Mutating a nanobody against a bacterial GIY-YIG domain-containing protein

The surface covered by this nanobody consisted of an exposed stretch of β-strand and the helices near it, on a bacterial GIY-YIG domain-containing protein. Every structure and binding effect described here was computed, and none was observed in an experiment.

Target sequence: MGSNPTGVTMQGGTLYILQSQETKKFYVGSTVDLERRLADHKRGNTRTTRIHIPWFLVYTEMFASLKEARTRERQIKKWKSHLRVAEMIDCSAGRAAPTL

Starting nanobody: QVQLQESGGGLVQAGGSLKLSCTASGLTDKLDVVGWFRQIARKKREFVASIIVKYKQENYLDSVKGRFIISRDDAKNTLYLQMNSLKPEDTAVYYCAAGSGGGFGLNARNYEYWGQGTQVTVSS

Here is the predicted structure of the unmutated complex.
């Protein structure tokens, strides 16, 4: 058994957050392949996001490994606070342009 | 840093079409998200559509999906909003917006660069 074709640490992990336009609820997940995972959500392959469509990708954080991304996912889920998640997203996008 | 300028607004009858343009200049290489918001008088700016640059994902307010098409011409640093089947309730000042901080939410606070706005008026 040789090394993994993609190599250890070649693919990191991505924490991502979706938001429902209809309900404003957040979905927090983590993955090694965000494009594939987003396609799964669109196809209805994830029970939680099959309802309250459409869901928008609103946030990502990248990590050196999936383990780190999953740790971050658990941290955010423990907040159990829509407001705290919303504030994190707003702060990460930068602030309003400076005033004159 | 980044400056945005909208054009293409105007008066149109219900059922008609308009195409808005937004030309970007400055340090546009770091933009993560570009999009359109609109403001009806005395209301907060409302998200209309966006493109997440890295993932090329288009997002639309549900009430405009199927009628509005967002697109981008990278060579011209120009963002477009094709607005079809316009309704009087689409009457608003439309703003081009862009962000560079890694968040791409529906909230206007996620966007740090804004144009001056272009008026779209849809008569019944």

Residues are numbered sequentially along each chain, without an antibody numbering scheme. Each variant was made from the current lead, the best design up to that point, and compared with it.

Variant 1. As long as Y55D was included, the binder was predicted to underperform the starting design by a wide margin. In CDR2, Y55 had rested against target L34, L57 and T60, whereas the aspartate variant could not be placed reliably. A short, charged side chain probably made a poor substitute for an aromatic ring on this largely nonpolar patch.

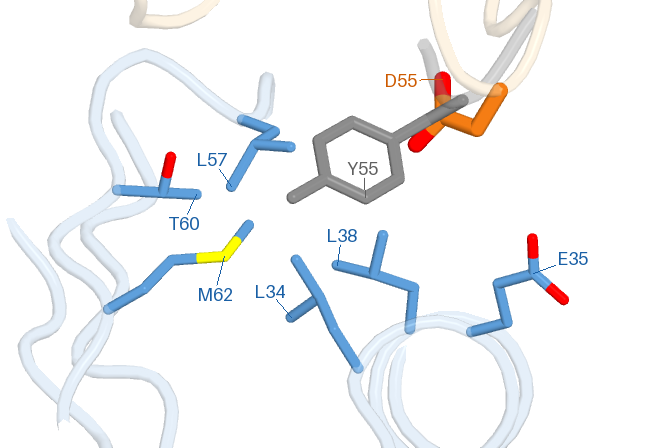
Y55D near target L34, L57 and T60, with the old side chain in gray, the new one in orange and target residues in blue. Dashes in these pictures mark polar contacts in a single prediction; the discussion ignores those that don't recur across predictions.

Variant 2. The N59K and N110K variant behaved as a compromised binder in the model. N59 in CDR2 had lain against target F56, while N110 in CDR3 had hydrogen-bonded to target D90 and touched A93. Lysine near an aspartate might seem attractive, but no dependable binding geometry emerged, and neither mutation could be blamed alone.

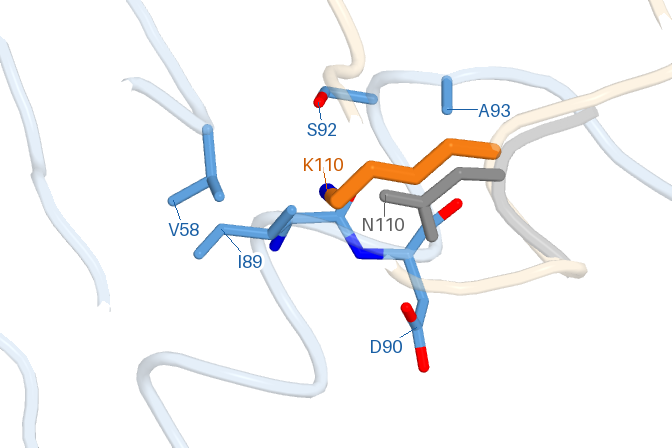
N110K with target I89, D90 and A93.

Variant 3. With F104W and L106F in place, predicted binding fell. In CDR3, F104 had covered the target strand from L57 to T60 and made a backbone hydrogen bond with V58, while L106 had leaned on target F56. The variant's position on the target was uncertain. One or both of the larger side chains may have crowded the strand.

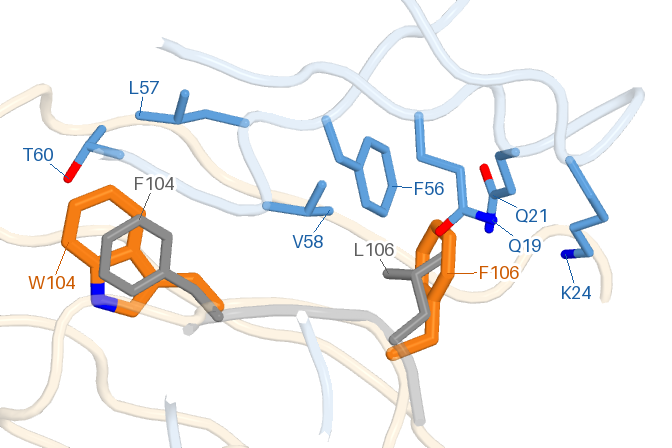
F104W and L106F with target F56, L57, V58 and T60.

Variant 4. When V53I was introduced, modelled binding stayed about the same. Neither valine nor isoleucine at this CDR2 position touched the target consistently, so the extra carbon apparently had little to offer. The starting design remained the lead.

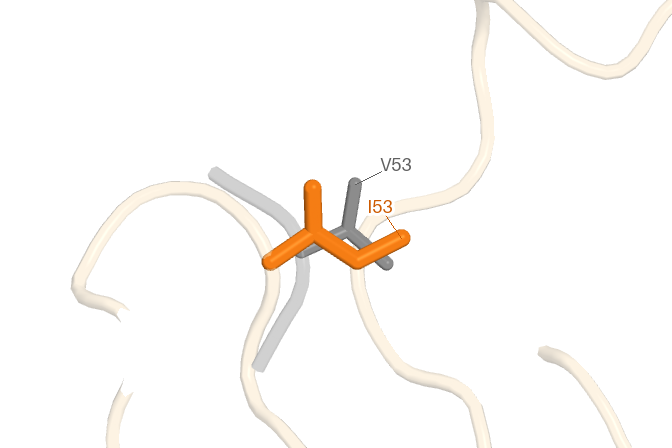
V53I, with no target residue close enough to be drawn.

Variant 5. Carrying G102N, the binder was predicted to outbind the current lead. The CDR3 glycine had only grazed target Y59, T60 and S92. Asparagine settled against Y59 and T60, and its backbone formed hydrogen bonds with those of T60 and S92, although binder F104 lost contact with target L57. An exposed strand offers unpaired backbone groups, and pairing with them plausibly secured the loop. G102N was carried forward.

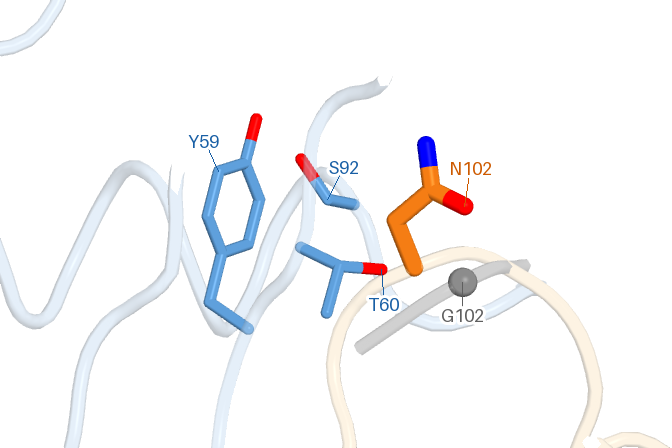
G102N with target Y59, T60 and S92.

Variant 6. E112Q behaved in the calculations as a binder equivalent to the current lead. The CDR3 glutamate had touched target G94 and R95, and glutamine kept only G94. Elsewhere, binder Y55 traded target T60 for E35, and F104 regained target L57. The negative charge seemed dispensable, but the mutation was not kept.

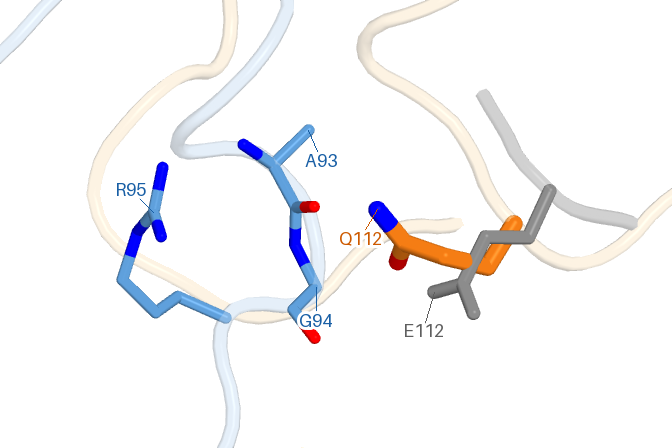
E112Q with target G94 and R95.

Variant 7. With L106P in place, predicted binding rose. Leucine had rested on target F56, whereas proline merely brushed Q19 and V58. The backbone hydrogen bond to target S92 passed from binder N102 to G103. These contacts did not readily explain the gain, but proline restricts the backbone and may have held CDR3 in a useful shape. This variant became the lead.

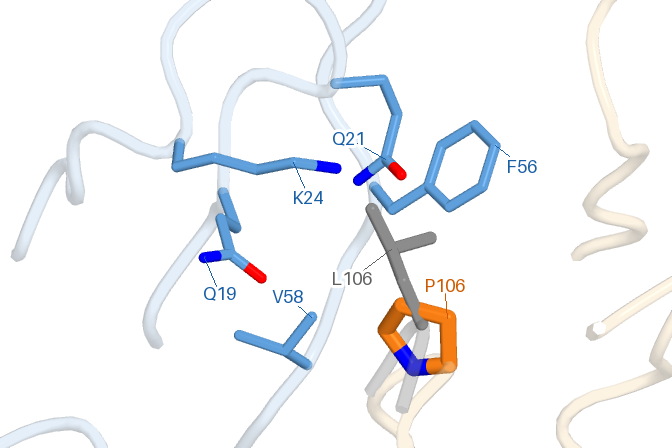
L106P with target Q19, F56 and V58.

Variant 8. When E112Q was introduced into the new lead, computed binding again stayed about the same. The residue's contact shifted from target R95 to G94, binder F47 picked up target F56, and G103 lost its bond to target S92. Position 112 thus appeared indifferent to this change in both backgrounds, and glutamate stayed.

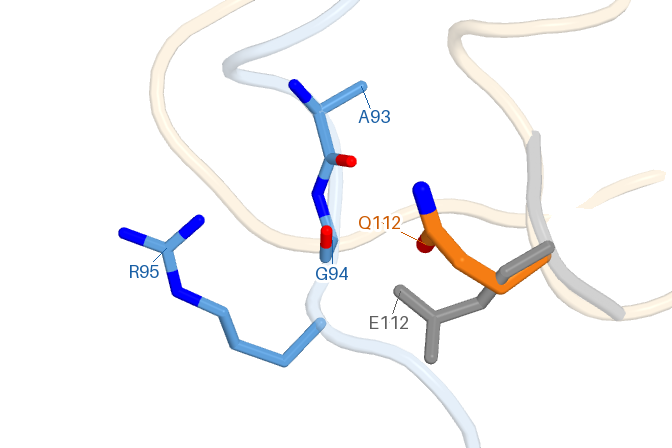
E112Q with target A93, G94 and R95.

Variant 9. With N102R included, the binder was expected to track the current lead closely. Arginine kept the backbone bond to target T60 and the contact with Y59, and exchanged packing on T60 for packing and a salt bridge with E61. Exposed salt bridges often gain little because both partners must shed water. The shared backbone pairing may have mattered more, and asparagine was retained.

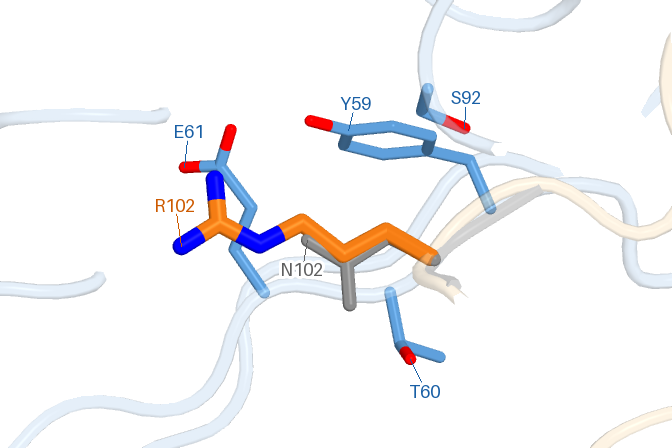
N102R with target Y59, T60 and E61.

Variant 10. P106T behaved as a severely compromised binder in the prediction. Proline had made only glancing contact with target Q19 and V58, yet with threonine the model found no convincing arrangement. So large a loss from so little contact suggested that proline acted through loop shape.

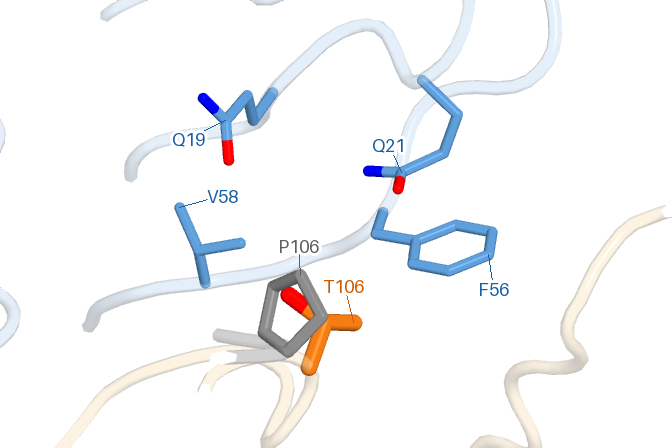
P106T with target Q19, F56 and V58.

Variant 11. With G105N and Y111L in place, predicted binding fell sharply. These CDR3 residues had scarcely reached the target, G105 at V58 and Y111 at R95, and the variant could not be positioned with confidence. The loop may have needed glycine's flexibility or tyrosine's bulk, but the paired mutations left that unresolved.

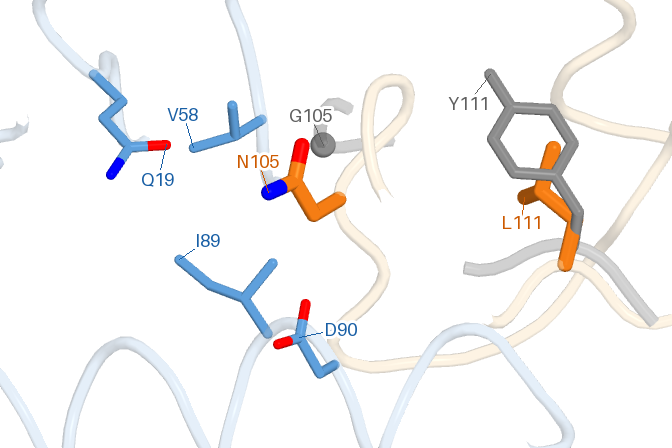
G105N and Y111L with target Q19, V58, I89 and D90.

Variant 12. When N107R and N110F were introduced, modelled binding improved. Both CDR3 asparagines had hydrogen-bonded to target D90. Now R107 formed a salt bridge with it, while F110 lay on the nonpolar I89 and A93 of the same helix. Binder F47 and P106 also gained contact with target F56, and N102 added a hydrogen bond to the backbone of target T60. Matching charge to charge and ring to nonpolar surface was a plausible explanation, though the separate contributions were unknown. Both mutations entered the lead.

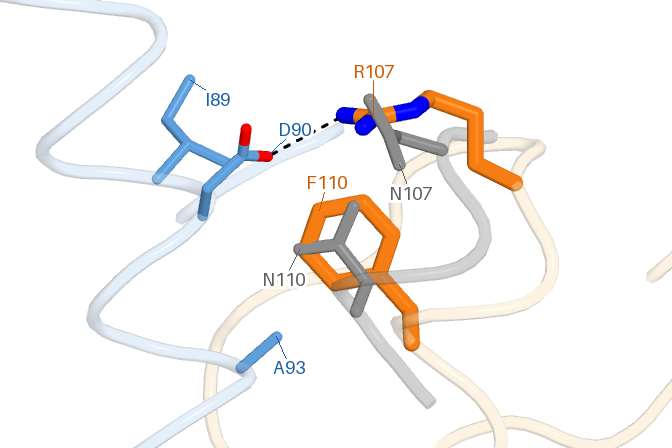
N107R and N110F with target I89, D90 and A93.

Variant 13. Bearing G99N, the binder was predicted to fall far short of the current lead. Neither residue at this CDR3 position had a lasting contact with the target. However, binder N102 lost its packing on target T60 and its added bond there, and R109 stopped packing on target D90. A side chain at the base of the loop may have disturbed residues farther along.

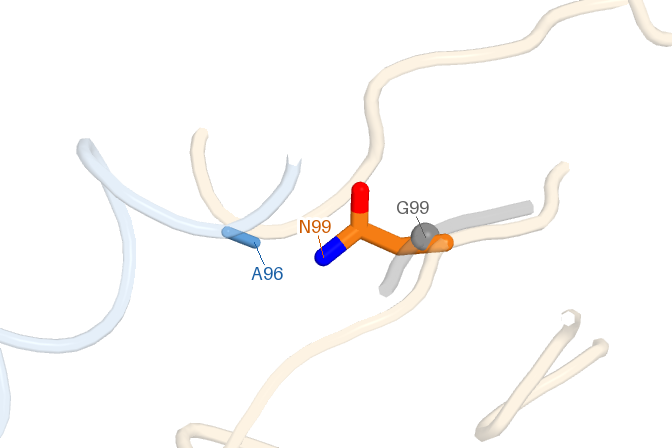
G99N with target A96.

Variant 14. The Y55H and G103D variant behaved as a much weaker binder in the model. Histidine kept target L34 and T60, hydrogen-bonded to T60 and reached M62, but lost the tyrosine's contacts with L38 and L57. In CDR3, G103 had skimmed target V58 and S92, whereas aspartate pressed on I89 and A93. Binder Q57, N59 and D62 gained contacts, while R109 lost its packing on target D90. Reduced leucine coverage or a charge on nonpolar surface could each have been responsible.

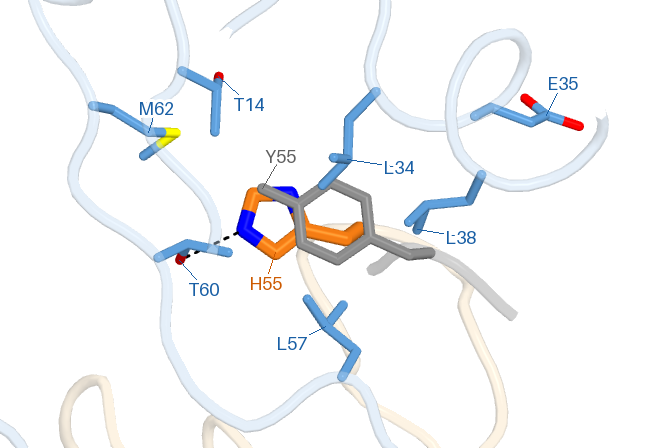
Y55H with target L34, L38, L57, T60 and M62.

Variant 15. With P106L in place, restoring the original residue, predicted binding dropped steeply. Proline and leucine both lay against target F56, so the contacts did not account for the difference. Proline had now fared better than leucine in both directions, and better than threonine, which strengthened the case for backbone restraint.

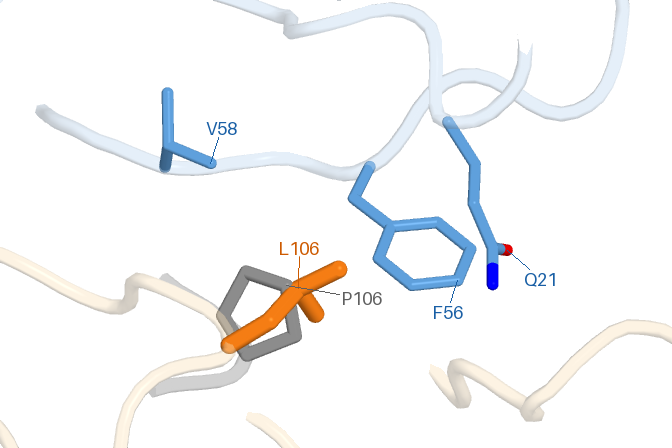
P106L with target Q21, F56 and V58.

Variant 16. When E58L was introduced, computed binding weakened. The CDR2 glutamate had been just within reach of target K42, while leucine made no regular contact, although binder K54 gained one with target M62. The loss of a loose attraction between opposite charges may have contributed.

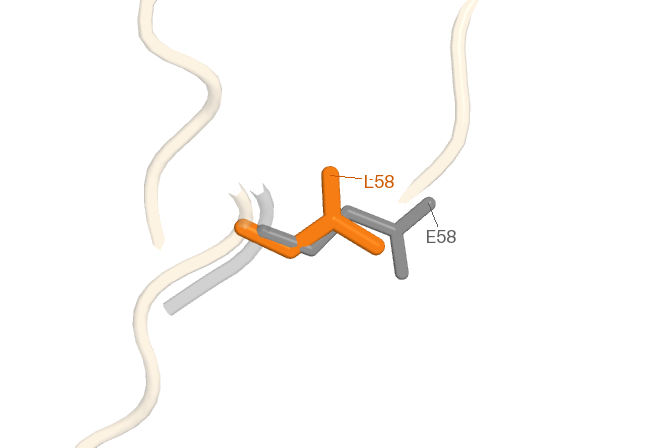
E58L, with no target residue close enough to be drawn.

Variant 17. With Q57L included, the binder was predicted to trail the current lead badly. In CDR2, glutamine had packed against target L38 and hydrogen-bonded to K42. The new leucine did neither and instead touched the target's own L57. This helix apparently suited a side chain with both a nonpolar stem and a polar tip.

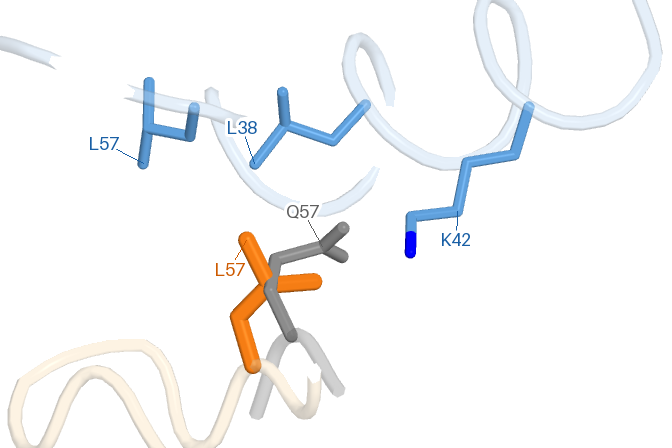
Q57L with target L38, K42 and L57.

Variant 18. I52L behaved as a poorer binder in the prediction. Both isomers at this CDR2 position packed against target L57, and binder Y55 even gained a hydrogen bond to target T60. The contacts left the loss unexplained, though isoleucine's branching near the backbone may have fitted better.

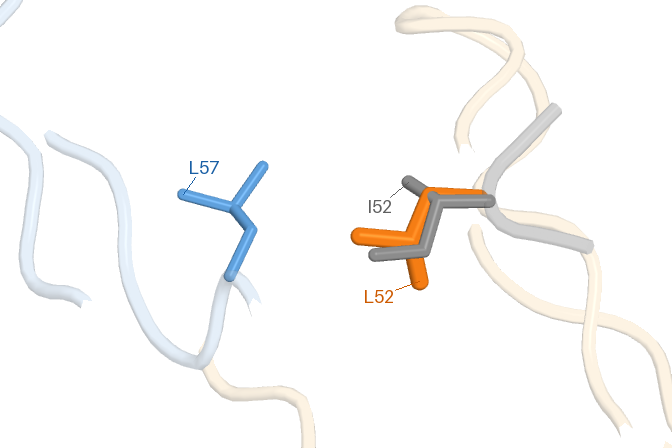
I52L with target L57.

The best design overall was variant 12, which combined G102N, L106P, N107R and N110F. It was predicted to bind far better than the starting nanobody, although confidence in its modelled interface was only moderate.

Final nanobody: QVQLQESGGGLVQAGGSLKLSCTASGLTDKLDVVGWFRQIARKKREFVASIIVKYKQENYLDSVKGRFIISRDDAKNTLYLQMNSLKPEDTAVYYCAAGSGNGFGPRARFYEYWGQGTQVTVSS

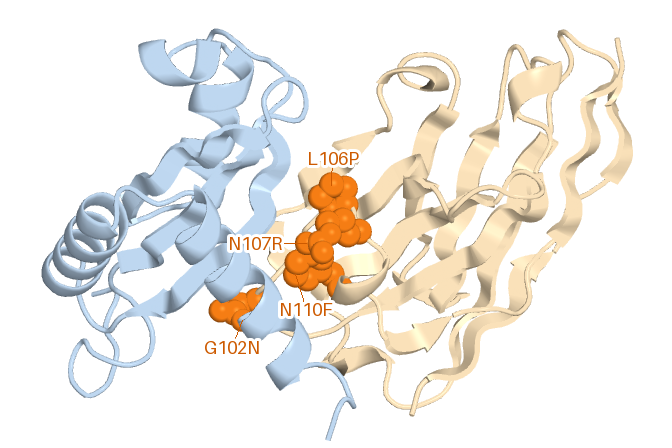
The whole final complex, with the target in pale blue, the binder in pale orange and side chains that differ from the start as orange spheres.

Against this target, the predictions favored a CDR3 that paired its backbone with target V58 and T60, using F104 to cover the strand and asparagine, or equally arginine, at binder position 102. They favored proline at 106, which lay on target F56 along with binder F47 and N59. At the helix bearing target I89, D90 and A93, the preferred combination was positive charge from R107 and R109 for the aspartate and the ring of F110 for its nonpolar neighbors. In CDR2, they favored aromatic Y55 over target L34, L38 and L57, β-branched I52 against target L57, and polar Q57 and acidic E58 near target K42.

The predictions disfavored aspartate at binder position 55, leucine at 52, 57 or 58, leucine or threonine at 106, and asparagine in place of G99. Enlarging 104 and 106 together, placing lysines at 59 and 110, and the pairs that replaced G103 or G105 also fared poorly, though the responsible mutation in each pair was unknown. The conservative changes at 53 and 112 made little predicted difference.